The starting design was a nanobody set against a bacterial VOC domain-containing protein, which it gripped mainly through CDR2 and CDR3. All structures and outcomes here were computed rather than measured, so they are plausible predictions that remain untested.

Target: MSLIIFSQVALTCQDQAATERFYTKNFGFKRARVALLPDGSQIVFIKMGDSAFYFELFQAQEESPIPAAVKDGYSFPSVRHLAFKVDNVDAKLAEMGEDAKITLGPVNFDDYIPGWRTVWLADPDGRIVEISQGFTDQENPPPLNKQ

Starting nanobody: EVQLVESGGGLVQAGDSLRLSCTASGRDTDFAAMAWFRQAPGKEREFVSVILLGLRMGDYADSVRGRFSISADSAKNTVYLQMNSLKPEDTAVYYCAVIEEGKGGVVRNPESYDHWGQGTQVTVSS

This is the structural model for those sequences.
Amino acid sequence: MSLIIFSQVALTCQDQAATERFYTKNFGFKRARVALLPDGSQIVFIKMGDSAFYFELFQAQEESPIPAAVKDGYSFPSVRHLAFKVDNVDAKLAEMGEDAKITLGPVNFDDYIPGWRTVWLADPDGRIVEISQGFTDQENPPPLNKQ
Amino acid sequence: EVQLVESGGGLVQAGDSLRLSCTASGRDTDFAAMAWFRQAPGKEREFVSVILLGLRMGDYADSVRGRFSISADSAKNTVYLQMNSLKPEDTAVYYCAVIEEGKGGVVRNPESYDHWGQGTQVTVSS
């Protein structure tokens, strides 16, 4: 049986160095590989801590054809946001300082999960990154509602 | 030019319920959040509740959690605050406020809100 793990998300970046600095400084990534291409450009791999998860950073070759996401992400089919679980949202925001560009929140969702607190931030390219604490699984998730 | 009109305030007795409404009108009525704040005489405006419209999830100040419920009807650009088990301490002017889409902010901070209503008085007698 083959092992399946969630390995990476590829990001197209306006500025690979700015994106690398943001995620290494704030989210525990480290540069793991730089693939130099024949034309002198590069693909940068950054690894999260001791995990097997990477961001794969590509240099943008064109500008985005749509406005940057706002709030907690796009309302149309897309990757709405990426999320990092932290022990304490407020402490993490303080630690990030000026890097914490809040797009929405913080909010407490105690009526859903006691202690669940969430905030959404913009990364250097305007991607929405969630920081949250206190999320837990339901023991017996119900069937989905019809539309 | 966004205008917010609150309604549903009044004089009630402790233990009673009230339902406040806030309807937004004007251009660009797409909002990130709609919230209720309140201000008692001699006190600063304080956060009561917020609903995040994209997520359709809400948050509450601890003093009202379990008694108040926020909901929205996006088709009517209206937010509601159902206030149950009212206490004299809930006496205040209640203000509706919104954060515009395309902006963001700290949702419990009044300074993050772009537009405010005129307020509706809620008085709870003992």

Numbering runs sequentially along each chain, not by an antibody scheme, and residues belong to the binder unless marked as the target's. In CDR2, L52, L55 and M57 covered a hydrophobic patch that included target L104, V107, F109 and W120. In CDR3, E101 formed a salt bridge with target K71, and G105 hydrogen-bonded backbone to backbone with target G105. A32 in CDR1 also met target K71, while framework R65 paired with target D110 and D111.

The first trial combined L55S and M57L in CDR2. L55 had rested against target D72 and W120, and M57 against target F109, Y112 and W116. The predicted effect was strongly negative. The model could no longer place the binder reliably, so no new contacts could be read. Losing leucine's cover over an aromatic surface may have contributed, but neither substitution was tested alone.

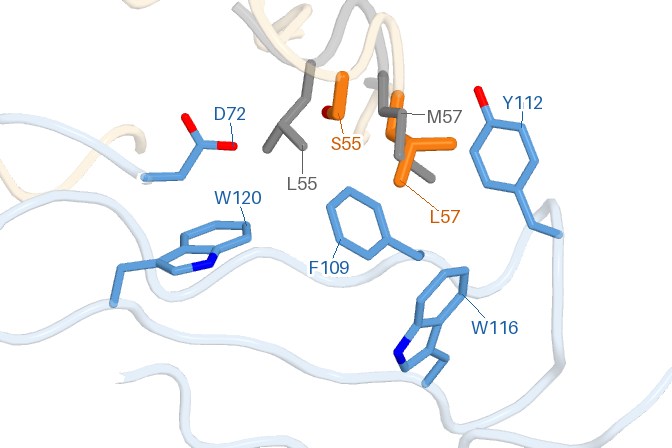
L55S and M57L near target D72, F109, Y112, W116 and W120, with old side chains in gray, new ones in orange and target residues in blue. Throughout, dashed lines are the polar contacts of just the one model drawn; some don't hold up in repeat predictions, and the text doesn't count them.

Trial 2 made G102A in CDR3, where the glycine only grazed target V70. The modelled interface was essentially unchanged, and the starting design was retained. Alanine reached V70 just as faintly, so its methyl group apparently found little to bury.

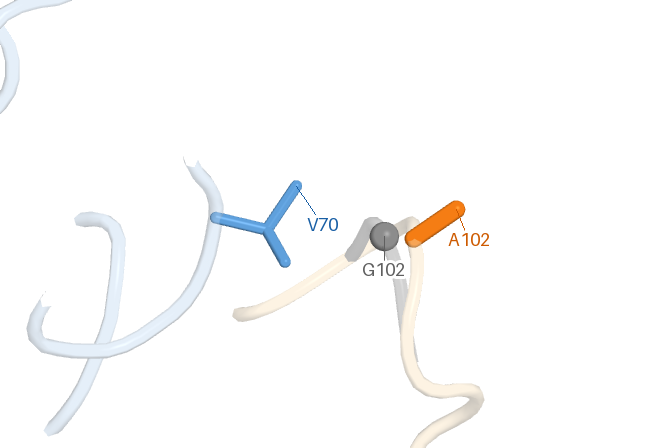
G102A beside target V70.

Trial 3 paired L55N with K103R, replacing the leucine against target D72 and W120 and a CDR3 lysine that brushed target K71 and T103. The variant underperformed in silico. N55 made only marginal contacts, and R103 merely skimmed target T103. The backbone of G54 gained a hydrogen bond to target R80, but the E101 salt bridge and the G105 backbone bond were lost. A polar residue probably suited position 55 poorly, although the arginine could share responsibility.

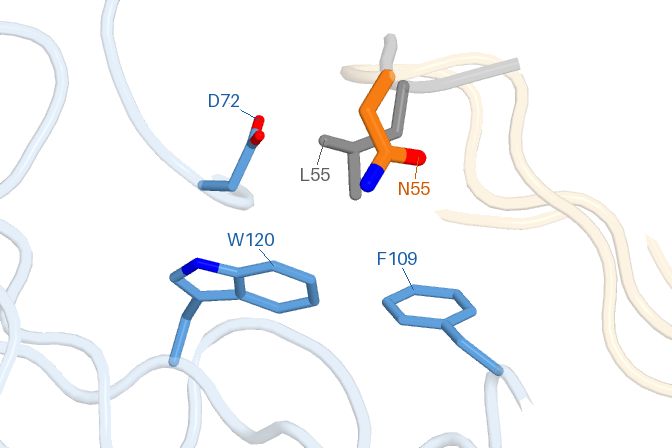
L55N with target D72, F109 and W120.

In trial 4, F31W enlarged a CDR1 residue that had only a glancing contact with target K71. The predicted effect was neutral. Tryptophan stayed equally peripheral, which suggested that this position lay too far out for a larger ring to help.

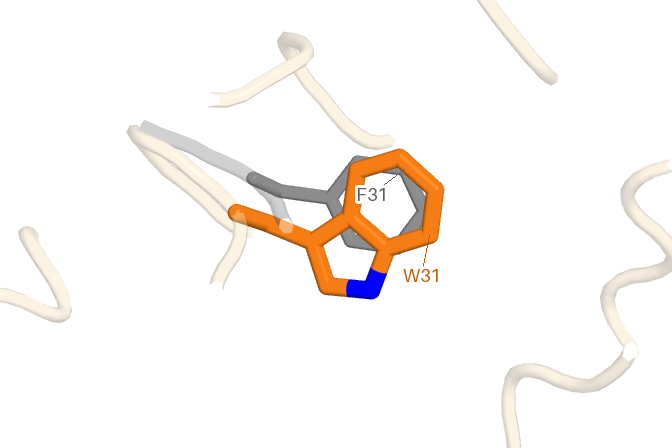
F31W, with no target residue near enough to be drawn.

Trial 5 introduced L52Y and D59F. L52 had nestled among target L104, V107, F109 and W120, while D59 lay against target V107 and N108 and hydrogen-bonded to the latter's backbone. The pair was predicted to weaken binding greatly, and no dependable pose emerged. The rings may have crowded the site, and phenylalanine could not reproduce the aspartate's hydrogen bond.

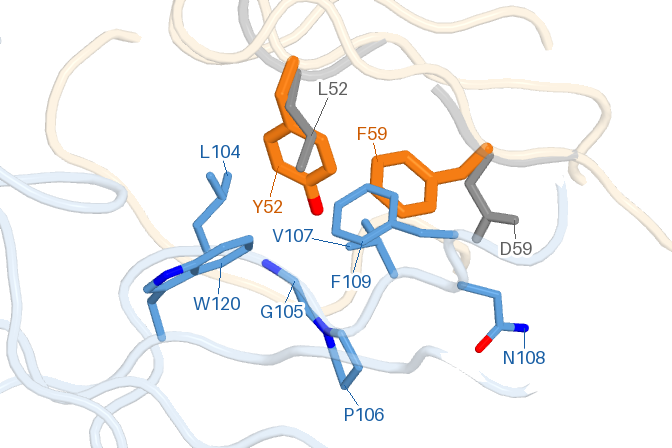
L52Y and D59F laid onto the earlier design's pose, with target L104 through F109 and W120.

Trial 6 tested M57G, removing the side chain that lay across target F109, Y112 and W116. The modelled interface improved, and this became the best design so far. G57 itself hardly touched the target, but its neighbours rearranged: L55 met target F109, R56 met target Y112, and G58 formed a backbone hydrogen bond with target N108. Contacts from A32 to target K71, L52 to target W120 and L55 to target D72 disappeared. Glycine's small size and flexibility probably let the loop settle against the target's backbone, showing that even a side chain in close contact can stand in the way of a better arrangement.

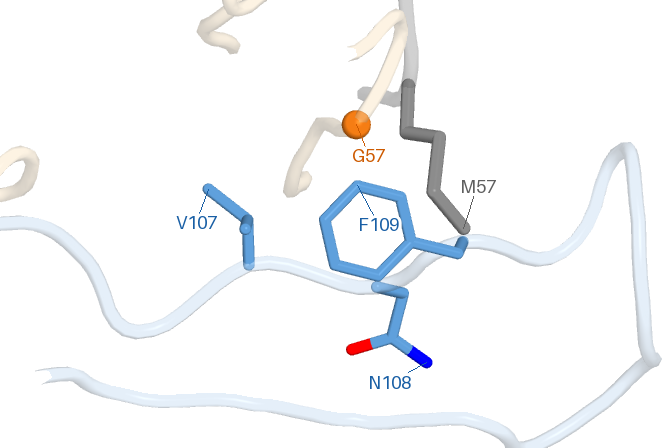
M57G with the old binder laid onto the new pose, near target V107, N108 and F109.

Building on that design, trial 7 made G58R at the residue whose backbone now bonded to target N108. The substitution was predicted to strengthen binding and was carried forward. R58 kept the backbone bond and added a salt bridge to target D111, while D59 came to rest against target V107. The likely benefit was a complementary charge added without disturbing the main chain.

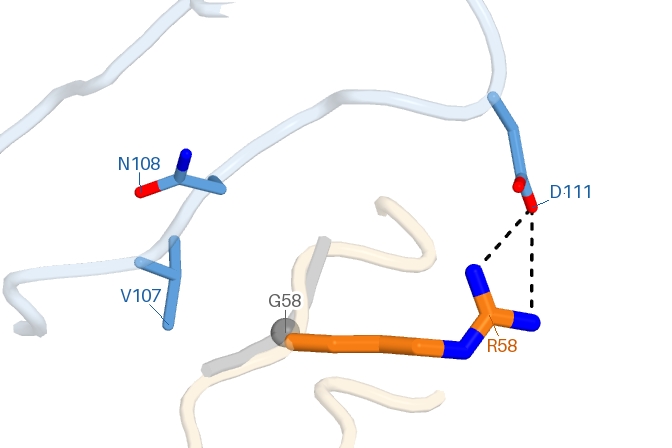
G58R with target V107, N108 and D111.

Trial 8 made V107S in CDR3. The valine had leaned on target G105 and shared a backbone hydrogen bond with it. The predicted effect was negative. Serine preserved both interactions and added a hydrogen bond to the same glycine's backbone, so the contacts did not explain the decline.

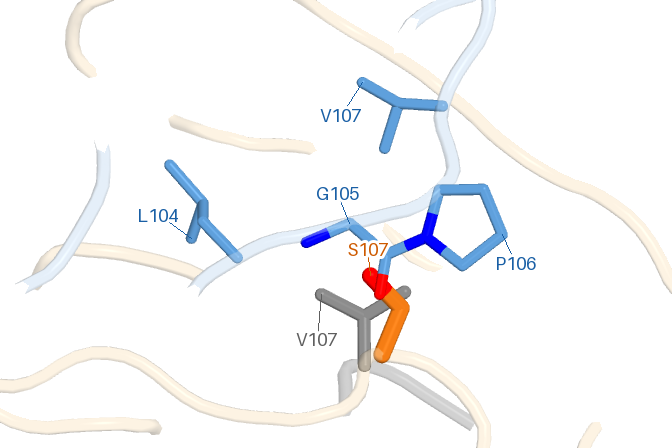
V107S with target L104, G105, P106 and V107.

Trial 9 brought together L52N and G57N. L52 had been in contact with target L104 and V107, and G57 had lain lightly by target V107, N108 and F109. The modelled interface deteriorated sharply, leaving no trustworthy placement. An amide against a hydrophobic patch, or a side chain where glycine had made room, could each have been costly.

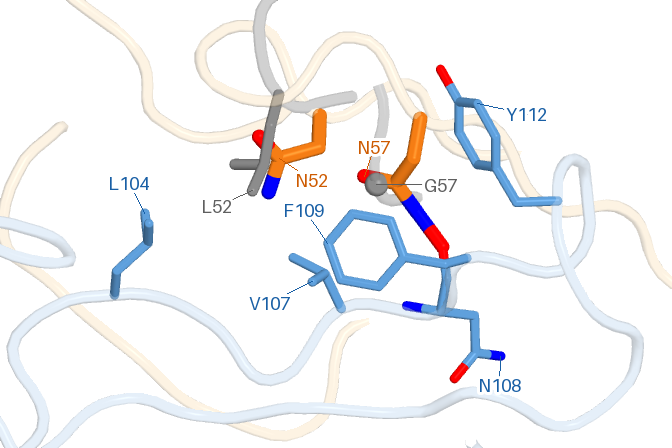
L52N and G57N with target L104, V107, N108, F109 and Y112.

In trial 10, L55M replaced the leucine lying against target F109 and W120. The variant performed about equally in silico, and leucine stayed. Methionine covered the same rings, consistent with a preference for hydrophobic character more than for an exact shape.

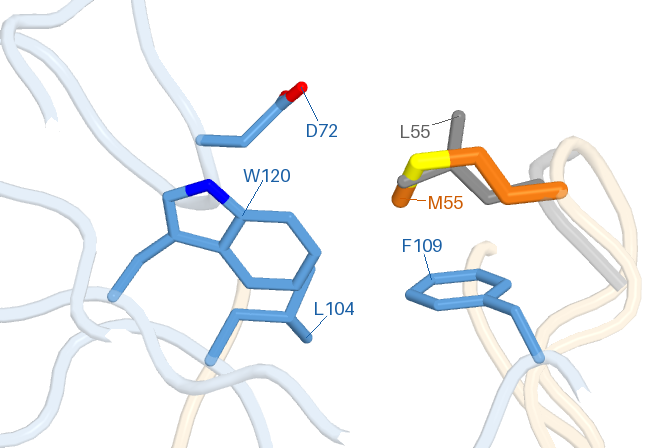
L55M with target D72, L104, F109 and W120.

Trial 11 placed prolines in CDR3 through G102P and G104P. G102 had skimmed target V70 and K71, and G104 had skimmed target K71, T103 and L104. The predicted effect was heavily negative. The prolines' contacts were similarly faint and offered no explanation. Proline restricts the backbone and lacks an amide hydrogen, so the loop's conformation may have suffered.

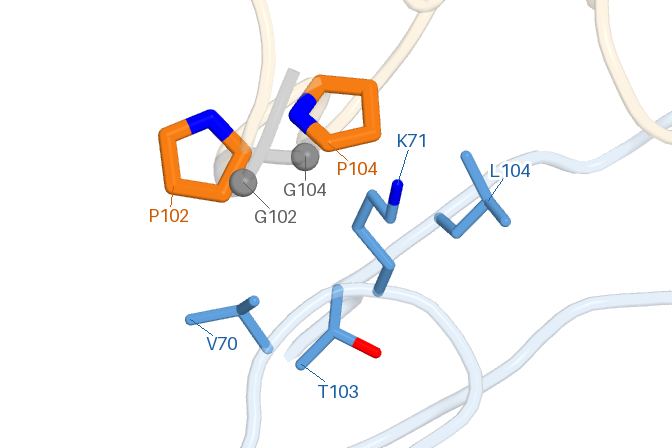
G102P and G104P with target V70, K71, T103 and L104.

Trial 12 combined G104N and G105V. G104 had sat loosely by target K71, T103 and L104, whereas G105 made backbone hydrogen bonds to target T103 and G105. The variant outperformed the best design so far in silico and took its place. N104 fitted against target V70 and T103 and hydrogen-bonded to the backbone of target K71. V105 kept the backbone bonds and added contact with target K71 and L104. Elsewhere, V107 reached target P106, and L55 left target W120 while gaining a backbone hydrogen bond to target Y112. The new side chains probably filled space that the glycines had left empty, though their separate contributions were unknown.

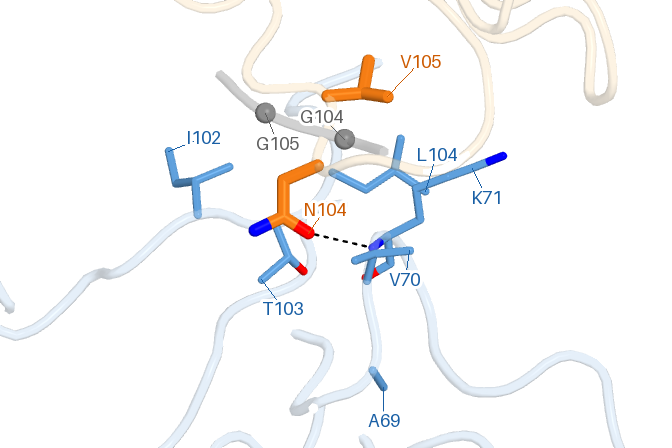
G104N and G105V with target A69, V70, K71, I102, T103 and L104.

Trial 13 tried K103Y, at a lysine just within reach of target V70 and K71. No appreciable change in binding was predicted, and the substitution was not kept. Tyrosine was no more engaged, suggesting that this side chain contributed little.

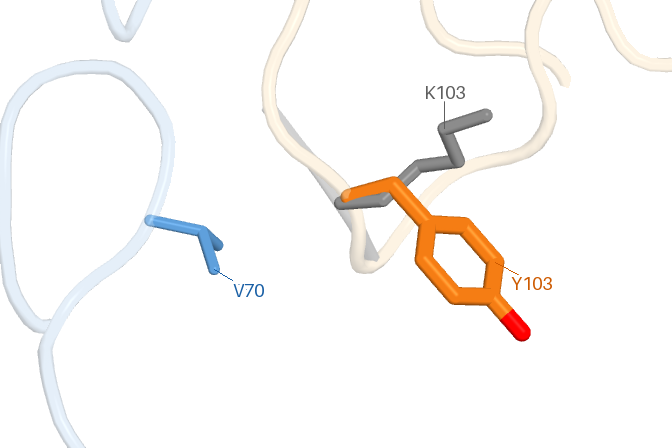
K103Y beside target V70.

Trial 14 combined G57L and D59E. G57 had remained at the fringe of target V107, N108 and F109, while D59 touched target V107 and formed a salt bridge with target R117. The modelled interface deteriorated. E59 preserved both interactions and L57 pressed against target V107 and F109, but L55 lost its hold on target F109. Bulk at position 57 may have displaced its neighbour, in keeping with the earlier gain from glycine, although the longer acid could also have mattered.

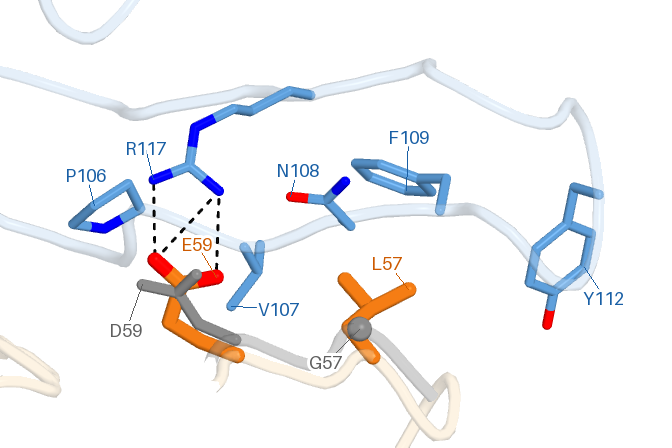
G57L and D59E with target P106, V107, N108, F109, Y112 and R117.

Trial 15 revisited V107S, with the valine now touching target G105 and P106 and still backbone-bonded to the former. This time the predicted effect was negligible, and valine was retained. Serine added hydrogen bonds to the backbones of both target residues but no longer nestled against P106, and V105 lost contact with target K71. Gains and losses may have cancelled. In neither background did extra hydrogen bonds make serine preferable.

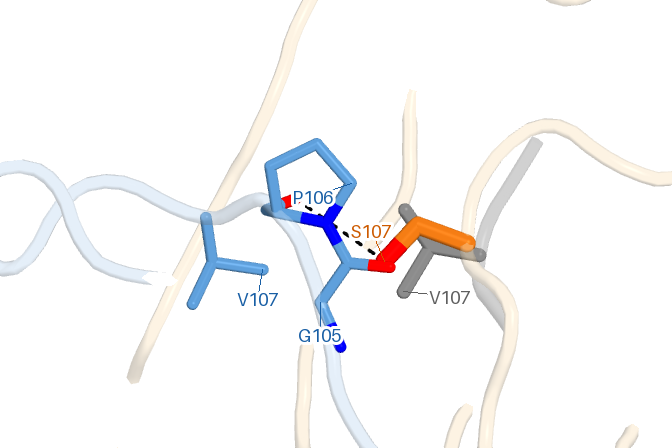
V107S with target G105, P106 and V107.

The best design overall came from trial 12 and carried M57G, G58R, G104N and G105V. It far outperformed the starting design in silico, and its interface was modelled with confidence.

Final nanobody: EVQLVESGGGLVQAGDSLRLSCTASGRDTDFAAMAWFRQAPGKEREFVSVILLGLRGRDYADSVRGRFSISADSAKNTVYLQMNSLKPEDTAVYYCAVIEEGKNVVVRNPESYDHWGQGTQVTVSS

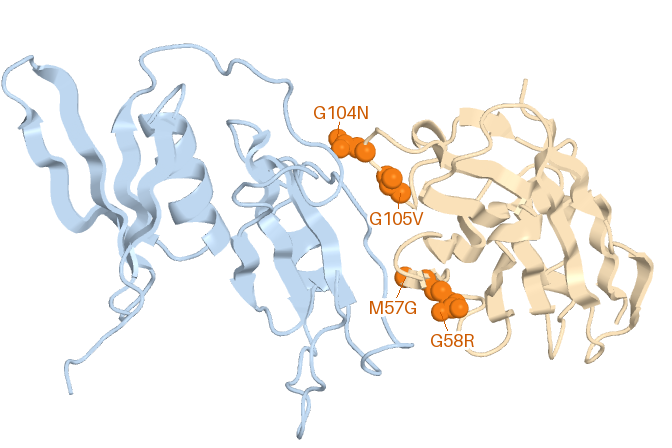
The whole final complex, with the target in pale blue, the binder in pale orange and side chains that differ from the start as orange spheres.

The predictions favored a binder that followed the target's exposed backbone from T103 to N108, with main-chain hydrogen bonds from positions 58, 105 and 107. Around these they favored aliphatic side chains: L52 against target L104 and V107, leucine or methionine at 55 against target F109, and valines at 105, 106 and 107 along target I102 to P106. Glycine was preferred at 57, and asparagine at 104, together with V105, suited the target's V70 and K71 loop.

The favored design also matched charges, with R56 and R58 at target D111, D59 at target R117 and E101 at target K71. R108 lay near the like charge of target R117, a possible liability that went untested. The substitutions tried alone at 31, 102 and 103 offered nothing. The predictions argued against restoring bulk at 57 and, on the evidence of paired substitutions only, against polar residues at 52 or 55, aromatic rings at 52 and 59, and prolines at 102 and 104.